Student: The target is a RelE/ParE family toxin from Campylobacter ureolyticus, or possibly one domain of it: MIIYSSRFYKELENITAFILKDSQQRALKFSDELFLKIENIPNHPLAYPEYKDNEFIRKLIYKKYVIPFEILKDDIYILGIFKNNLWSK

The starting binder is a nanobody: QVQLQESGGGLVQPGGSLRLSCAASGDISGILIMGWYRQSPGKQRELVATITSSGRTNHVYSVKGRFTISRENAKNAWYLQMNSLKPEDTGVYYCHAWSLFSGESWGQGTQVTVSS

Here is the predicted structure of the unmutated complex.
Amino acid sequence: MIIYSSRFYKELENITAFILKDSQQRALKFSDELFLKIENIPNHPLAYPEYKDNEFIRKLIYKKYVIPFEILKDDIYILGIFKNNLWSK
Amino acid sequence: QVQLQESGGGLVQPGGSLRLSCAASGDISGILIMGWYRQSPGKQRELVATITSSGRTNHVYSVKGRFTISRENAKNAWYLQMNSLKPEDTGVYYCHAWSLFSGESWGQGTQVTVSS
Repeated sequence: MIIYSSRFYKELENITAFILKDSQQRALKFSDELFLKIENIPNHPLAYPEYKDNEFIRKLIYKKYVIPFEILKDDIYILGIFKNNLWSK
Repeated sequence: QVQLQESGGGLVQPGGSLRLSCAASGDISGILIMGWYRQSPGKQRELVATITSSGRTNHVYSVKGRFTISRENAKNAWYLQMNSLKPEDTGVYYCHAWSLFSGESWGQGTQVTVSS
């Protein structure tokens, strides 16, 4: 079971809003491909690398974006979506 | 904007069935994922089921085999068929959608009560 967090939806909205400035087709394609990639997680959830050496959190990488997720029993919790290049403060 | 309206809630005996409906209106062309959430008394709102624009469904473990989400594209509606209902299924059921253009939208909720 895939459970999408509100943080994921909010972060995705921000990303797609950025892509929409350039192309509606690209934003649609990005979103469709992303959901397909996420839907594949339950097939082999342990094949995904750990997020920052946390044994409870794994990551899907799609283009430049990182999608952290957690496996609890039979459920996959999608925690968010952000760029792999973390910060500049 | 997307507006969502639930219907089909009510009082039912254990083992009974209900069908919830969610009708979407407004700028619906960007909706890519739809679903149902529920909130039981004293608990946080939880996901029940989702369906994507490609038709792929996703159900939480506690309802798998009993509940079925479906979509009717011609009516811009999705449904939750609830069979073999249990007292623990009691709660307010909310329809939900995520749109490429407007983000998340929620319905106002419909009460489902399973009691003898």

Numbering each chain sequentially, without an antibody scheme, where is the site?

Tutor: It spans the target's strand residues M1 to Y4 and a helical surface including Y9, T16, L20, L28, F35 and E39. All structures and binding effects here come from computation rather than measurement.

Student: How would the binder mutations N58→I + W98→R change the interaction?

Tutor: They are predicted to weaken it greatly, leaving no reliable pose. In CDR2, N58 hydrogen-bonds to the target's I2 backbone. In CDR3, W98 bonds to the target's Y9 backbone and rests against Y9, L12 and F35. Isoleucine's side chain cannot hydrogen-bond, and arginine brings charge to a greasy patch, so either could be responsible.

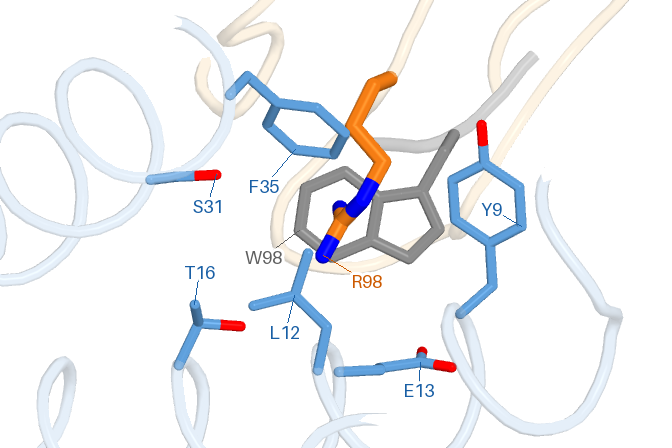
W98→R near target Y9, L12 and F35, with the old side chain gray, the new orange and target residues blue. Dashes in these pictures mark polar contacts in a single prediction; the text goes by what most predictions agree on, which may be fewer bonds.

Student: Does L100→N + G103→N enhance binding?

Tutor: No, predicted binding drops sharply, and the placement becomes uncertain. In CDR3, L100 covers the target's T16, L20, A27 and L28, while G103 grazes its E13. Asparagine may be too polar for the first spot or too large for the second.

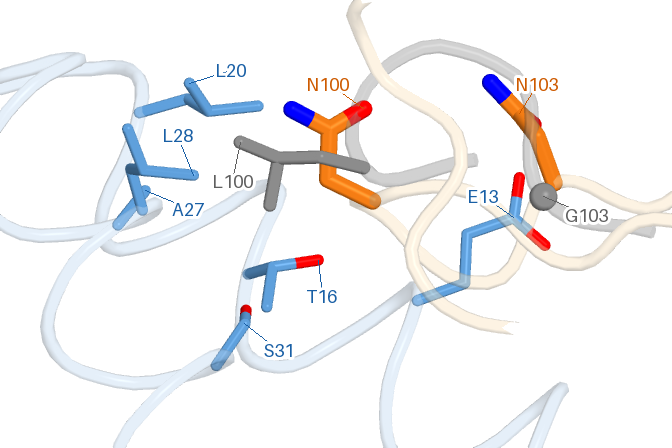
L100→N + G103→N, laid onto the earlier pose, near target E13, T16, L20 and L28.

Student: Is L100→Q + G103→L deleterious?

Tutor: Yes, severely so in the prediction, again without a trustworthy pose. This candidate also puts an amide on the target's hydrophobic patch and a side chain where glycine has none, so the causes remain entangled.

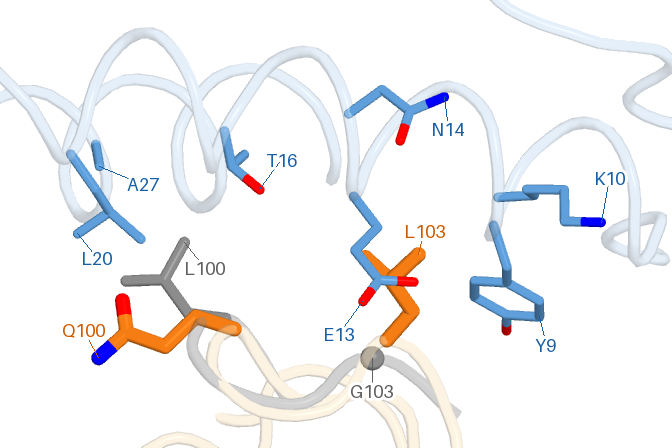
L100→Q + G103→L, laid onto the earlier pose, near target E13, T16, L20 and A27.

Student: Any binding penalty from L32→H?

Tutor: Yes, a predicted penalty. This CDR1 leucine touches the target's L28. Histidine instead meets S31, D32 and F35, hydrogen-bonding to D32, which may not repay the cost of burying a polar ring.

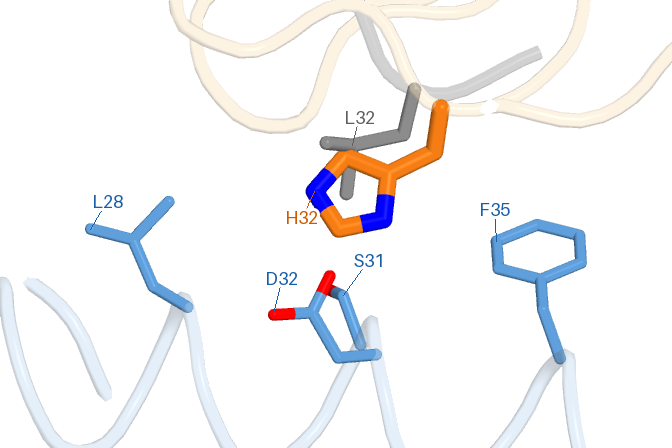
L32→H near target L28, S31, D32 and F35.

Student: Is binding worse or better with L32→A + L100→I?

Tutor: Better, as modelled, so this becomes the working design. A32 touches the target's F35 instead of L28. I100 keeps T16, A27 and L28, though L20 slips away for now, and the binder's W98 gains T16. The nanobody may settle more snugly, but neither mutation can be credited alone.

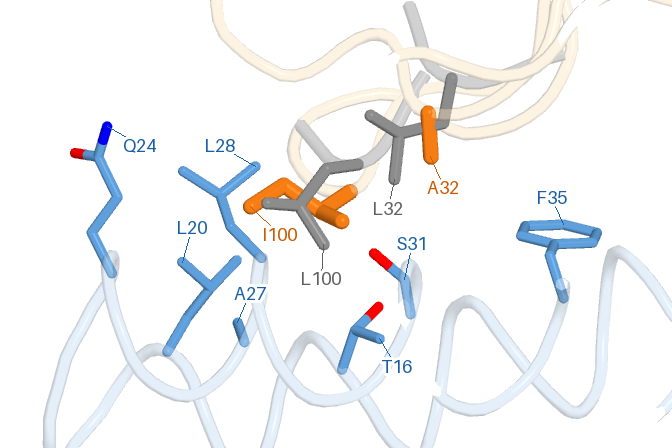
L32→A + L100→I near target T16, A27, L28 and F35.

Student: How does T52→Q + H59→F compare with the working design?

Tutor: It probably outperforms it, and both CDR2 mutations carry forward. Like threonine, Q52 touches the target's F35, but it adds hydrogen bonds to that residue's backbone and to E39. Position 59 only brushes the target's M1 either way, while the binder's framework L47 gains contact with M1. Glutamine's reach is a plausible explanation, though it isn't isolated.

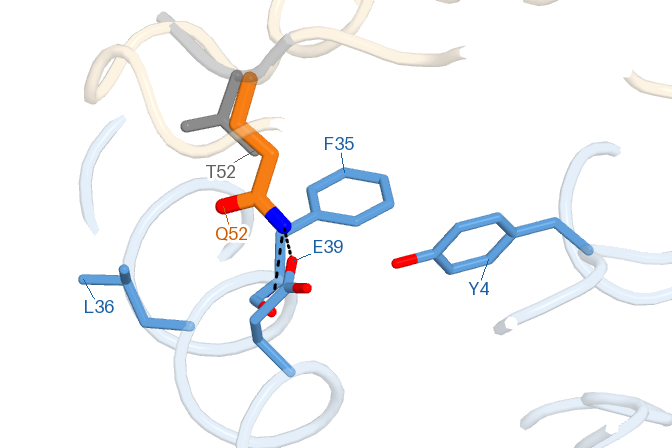
T52→Q near target Y4, F35, L36 and E39.

Student: How would Q52→F change the interaction?

Tutor: It would be expected to weaken it. The ring lies against the target's Y4, F35 and E39 but gives up glutamine's hydrogen bonds, and the binder's W98 loses the target's S31. The ring may be too bulky here.

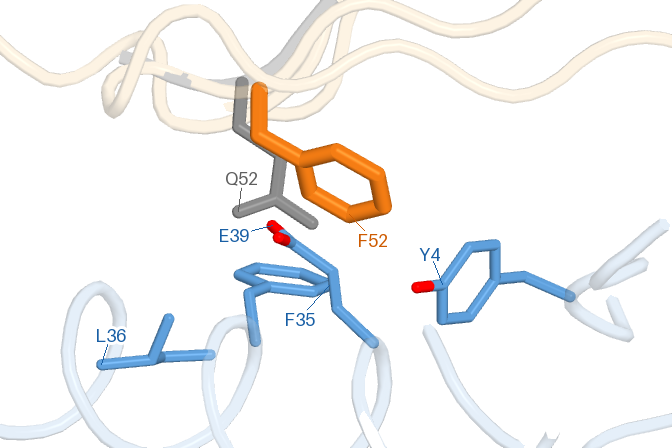
Q52→F near target Y4, F35 and E39.

Student: Does I33→M enhance binding?

Tutor: No, predicted binding is about the same, so I33 stays. This CDR1 residue nestles among the target's aromatic Y4, Y9 and F35, and methionine keeps Y4 and F35. The binder's E104 gains a hydrogen bond to target S6, while its L47 loses target I3, perhaps an even trade.

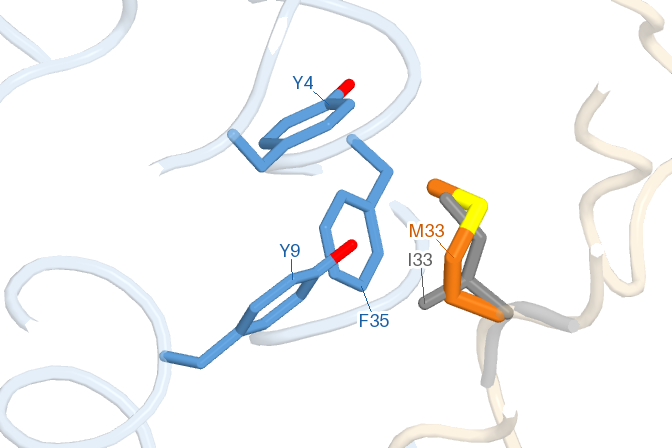
I33→M near target Y4, Y9 and F35.

Student: Is I100→L + F101→Y deleterious?

Tutor: Yes, strongly, by the prediction. Leucine regains the target's L20, and tyrosine keeps this CDR3 position against L20 and Q24, adding a hydrogen bond to Q24. Despite further gains, including a salt bridge from binder R56 to target E39, the binder loses A32's contact with F35, I33's with Y4 and Q52's bond to the F35 backbone. That suggests a shift away from the aromatic patch.

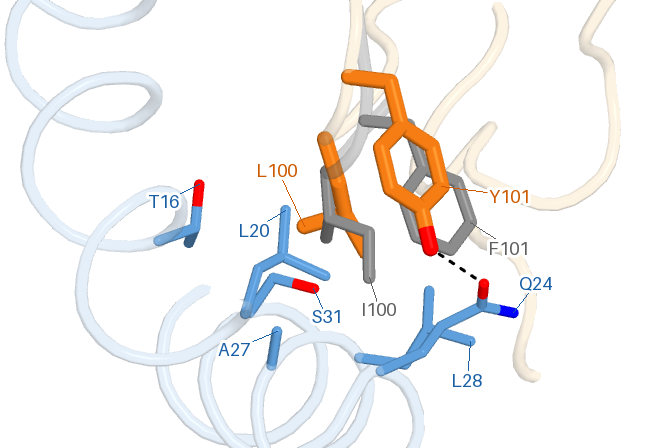
I100→L + F101→Y near target T16, L20, Q24 and L28.

Student: Any binding penalty from N58→F?

Tutor: Yes, a large computed one. Asparagine touches the target's M1 and hydrogen-bonds to the I2 backbone, whereas phenylalanine merely leans on I2. The binder's A32, I33 and L47 also lose contacts. A small polar side chain seems to suit this strand better.

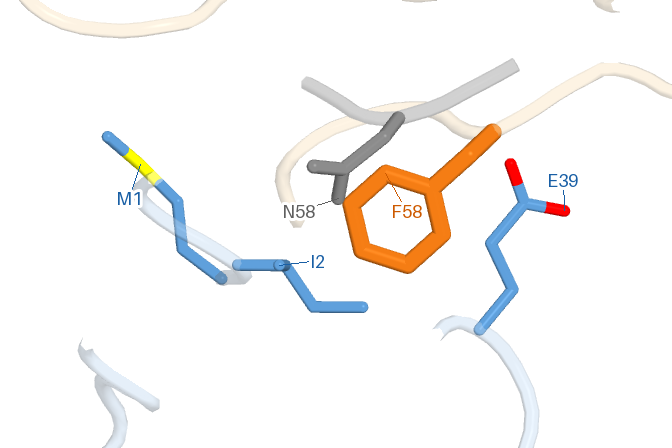
N58→F near target M1, I2 and E39.

Student: Is binding worse or better with F59→I?

Tutor: Neither; it is predicted to be essentially unchanged, and F59 stays. Both side chains only skim the target's M1, so little seems to depend on the choice.

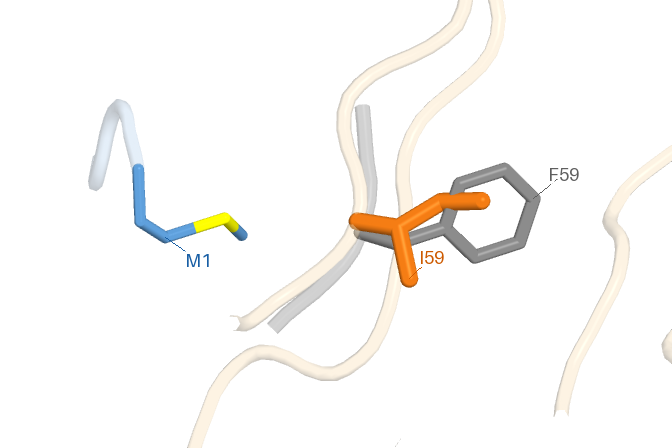
F59→I near target M1.

Student: How does G103→H compare with the working design?

Tutor: It probably underperforms it. Histidine contacts and hydrogen-bonds to the target's E13, which glycine hardly reaches. However, the binder's W98 loses its own E13 contact and its bond to the Y9 backbone, so a side chain here may displace the tryptophan.

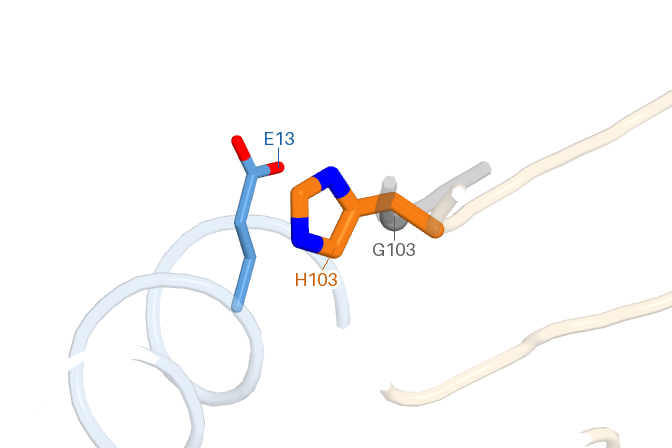
G103→H near target E13.

Student: How would W98→L + F101→S change the interaction?

Tutor: It should weaken it drastically, with no dependable pose predicted. W98 spans the target's Y9, L12, E13, T16, S31 and F35, and F101 covers L20 and Q24. Shrinking both presumably removes much buried surface, along with tryptophan's hydrogen bond.

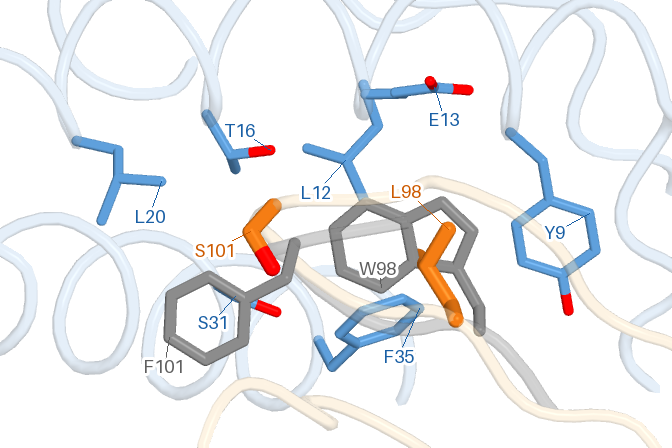
W98→L + F101→S near target Y9, L12, L20 and F35.

Student: Does E104→F enhance binding?

Tutor: No, it greatly reduces predicted binding. Either side chain at this CDR3 position touches the target's Y9. The binder's W98 gains a hydrogen bond to E13, but its H96 loses Y9, L47 loses I3, and Q52 loses its bond to the F35 backbone. The ring may crowd Y9 and tilt the nanobody.

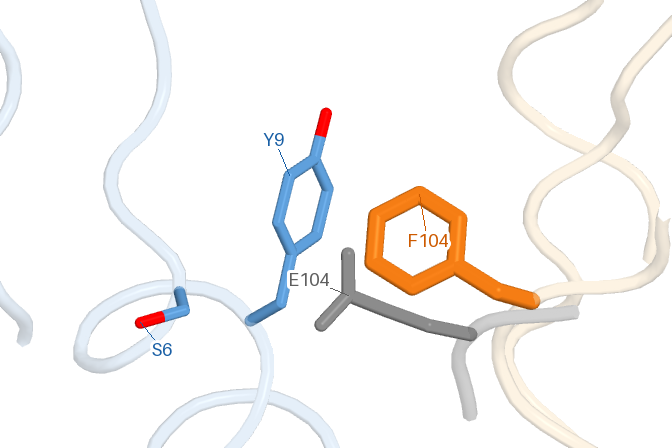
E104→F near target S6 and Y9.

Student: Is Q52→I deleterious?

Tutor: No, it is predicted to be advantageous, and it joins the working design. Isoleucine gives up glutamine's hydrogen bonds but fits against the target's F35, L36 and E39. Since phenylalanine fares worse, the spot seems to prefer a compact hydrophobic shape.

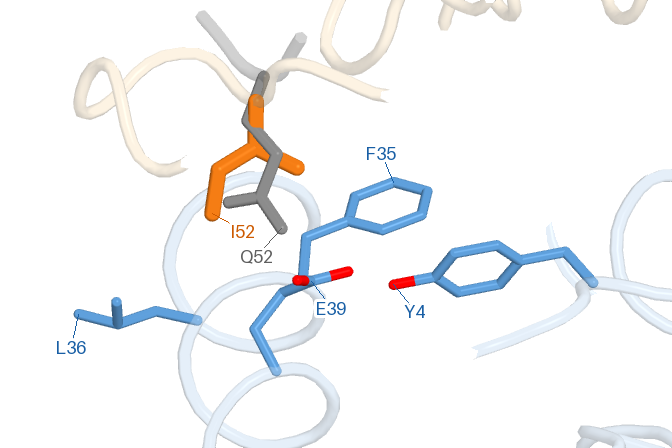
Q52→I near target F35, L36 and E39.

Student: Any binding penalty from I33→F + I100→H?

Tutor: Yes, a heavy one in the model. F33 keeps the target's Y4 and F35 but loses Y9. H100 touches T16, L20, A27 and L28, as isoleucine does by this stage, but is more polar. The binder's A32, L47 and I52 lose contacts too. Crowding at 33 or polarity at 100 could explain it.

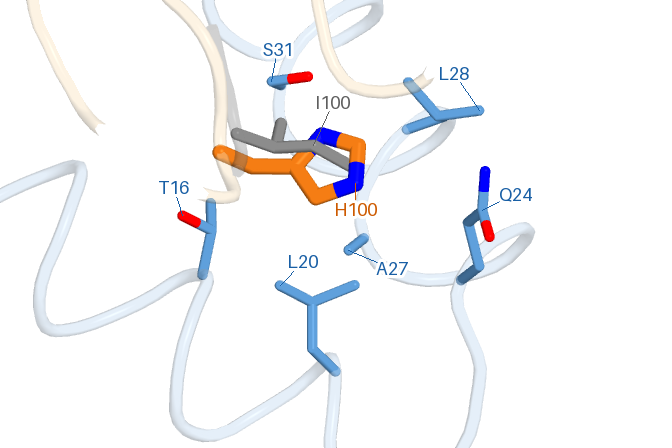
I100→H near target T16, L20, A27 and L28.

Student: Which design comes out best overall?

Tutor: The one carrying L32→A + T52→I + H59→F + L100→I, predicted to bind far better than the start, with a confidently modelled interface: QVQLQESGGGLVQPGGSLRLSCAASGDISGIAIMGWYRQSPGKQRELVATIISSGRTNFVYSVKGRFTISRENAKNAWYLQMNSLKPEDTGVYYCHAWSIFSGESWGQGTQVTVSS

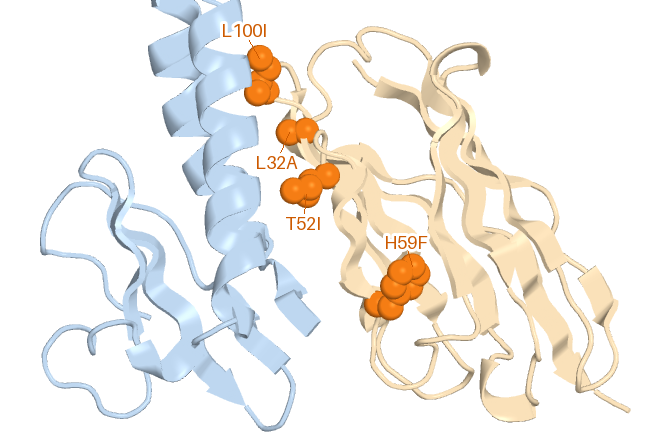
The final complex, with the target pale blue, the binder pale orange and side chains differing from the start as orange spheres.

Student: What does this target want from a binder?

Tutor: The predictions favor hydrophobic cover of its helical surface. The binder's W98 lies at the centre, bonded to the target's Y9 backbone, with I100 and F101 extending over T16, L20, Q24 and L28, although these positions change only in paired mutations. Around the target's F35, the preference is for alanine at binder position 32, isoleucine or methionine at 33, and isoleucine at 52. At the rim, the binder's S53 and R56 hydrogen-bond to the target's D32, E39 and N40, and its L47 and V60 meet the strand.

The predictions also favor keeping G103, E104 and N58, though N58's strand contacts are not evident in the final model. Position 59 accepts phenylalanine or isoleucine. Avoid rings at 32, 52, 58, 103 and 104, and be wary of polar residues at 100. A new hydrogen bond seems a poor bargain when it disturbs the hydrophobic fit elsewhere.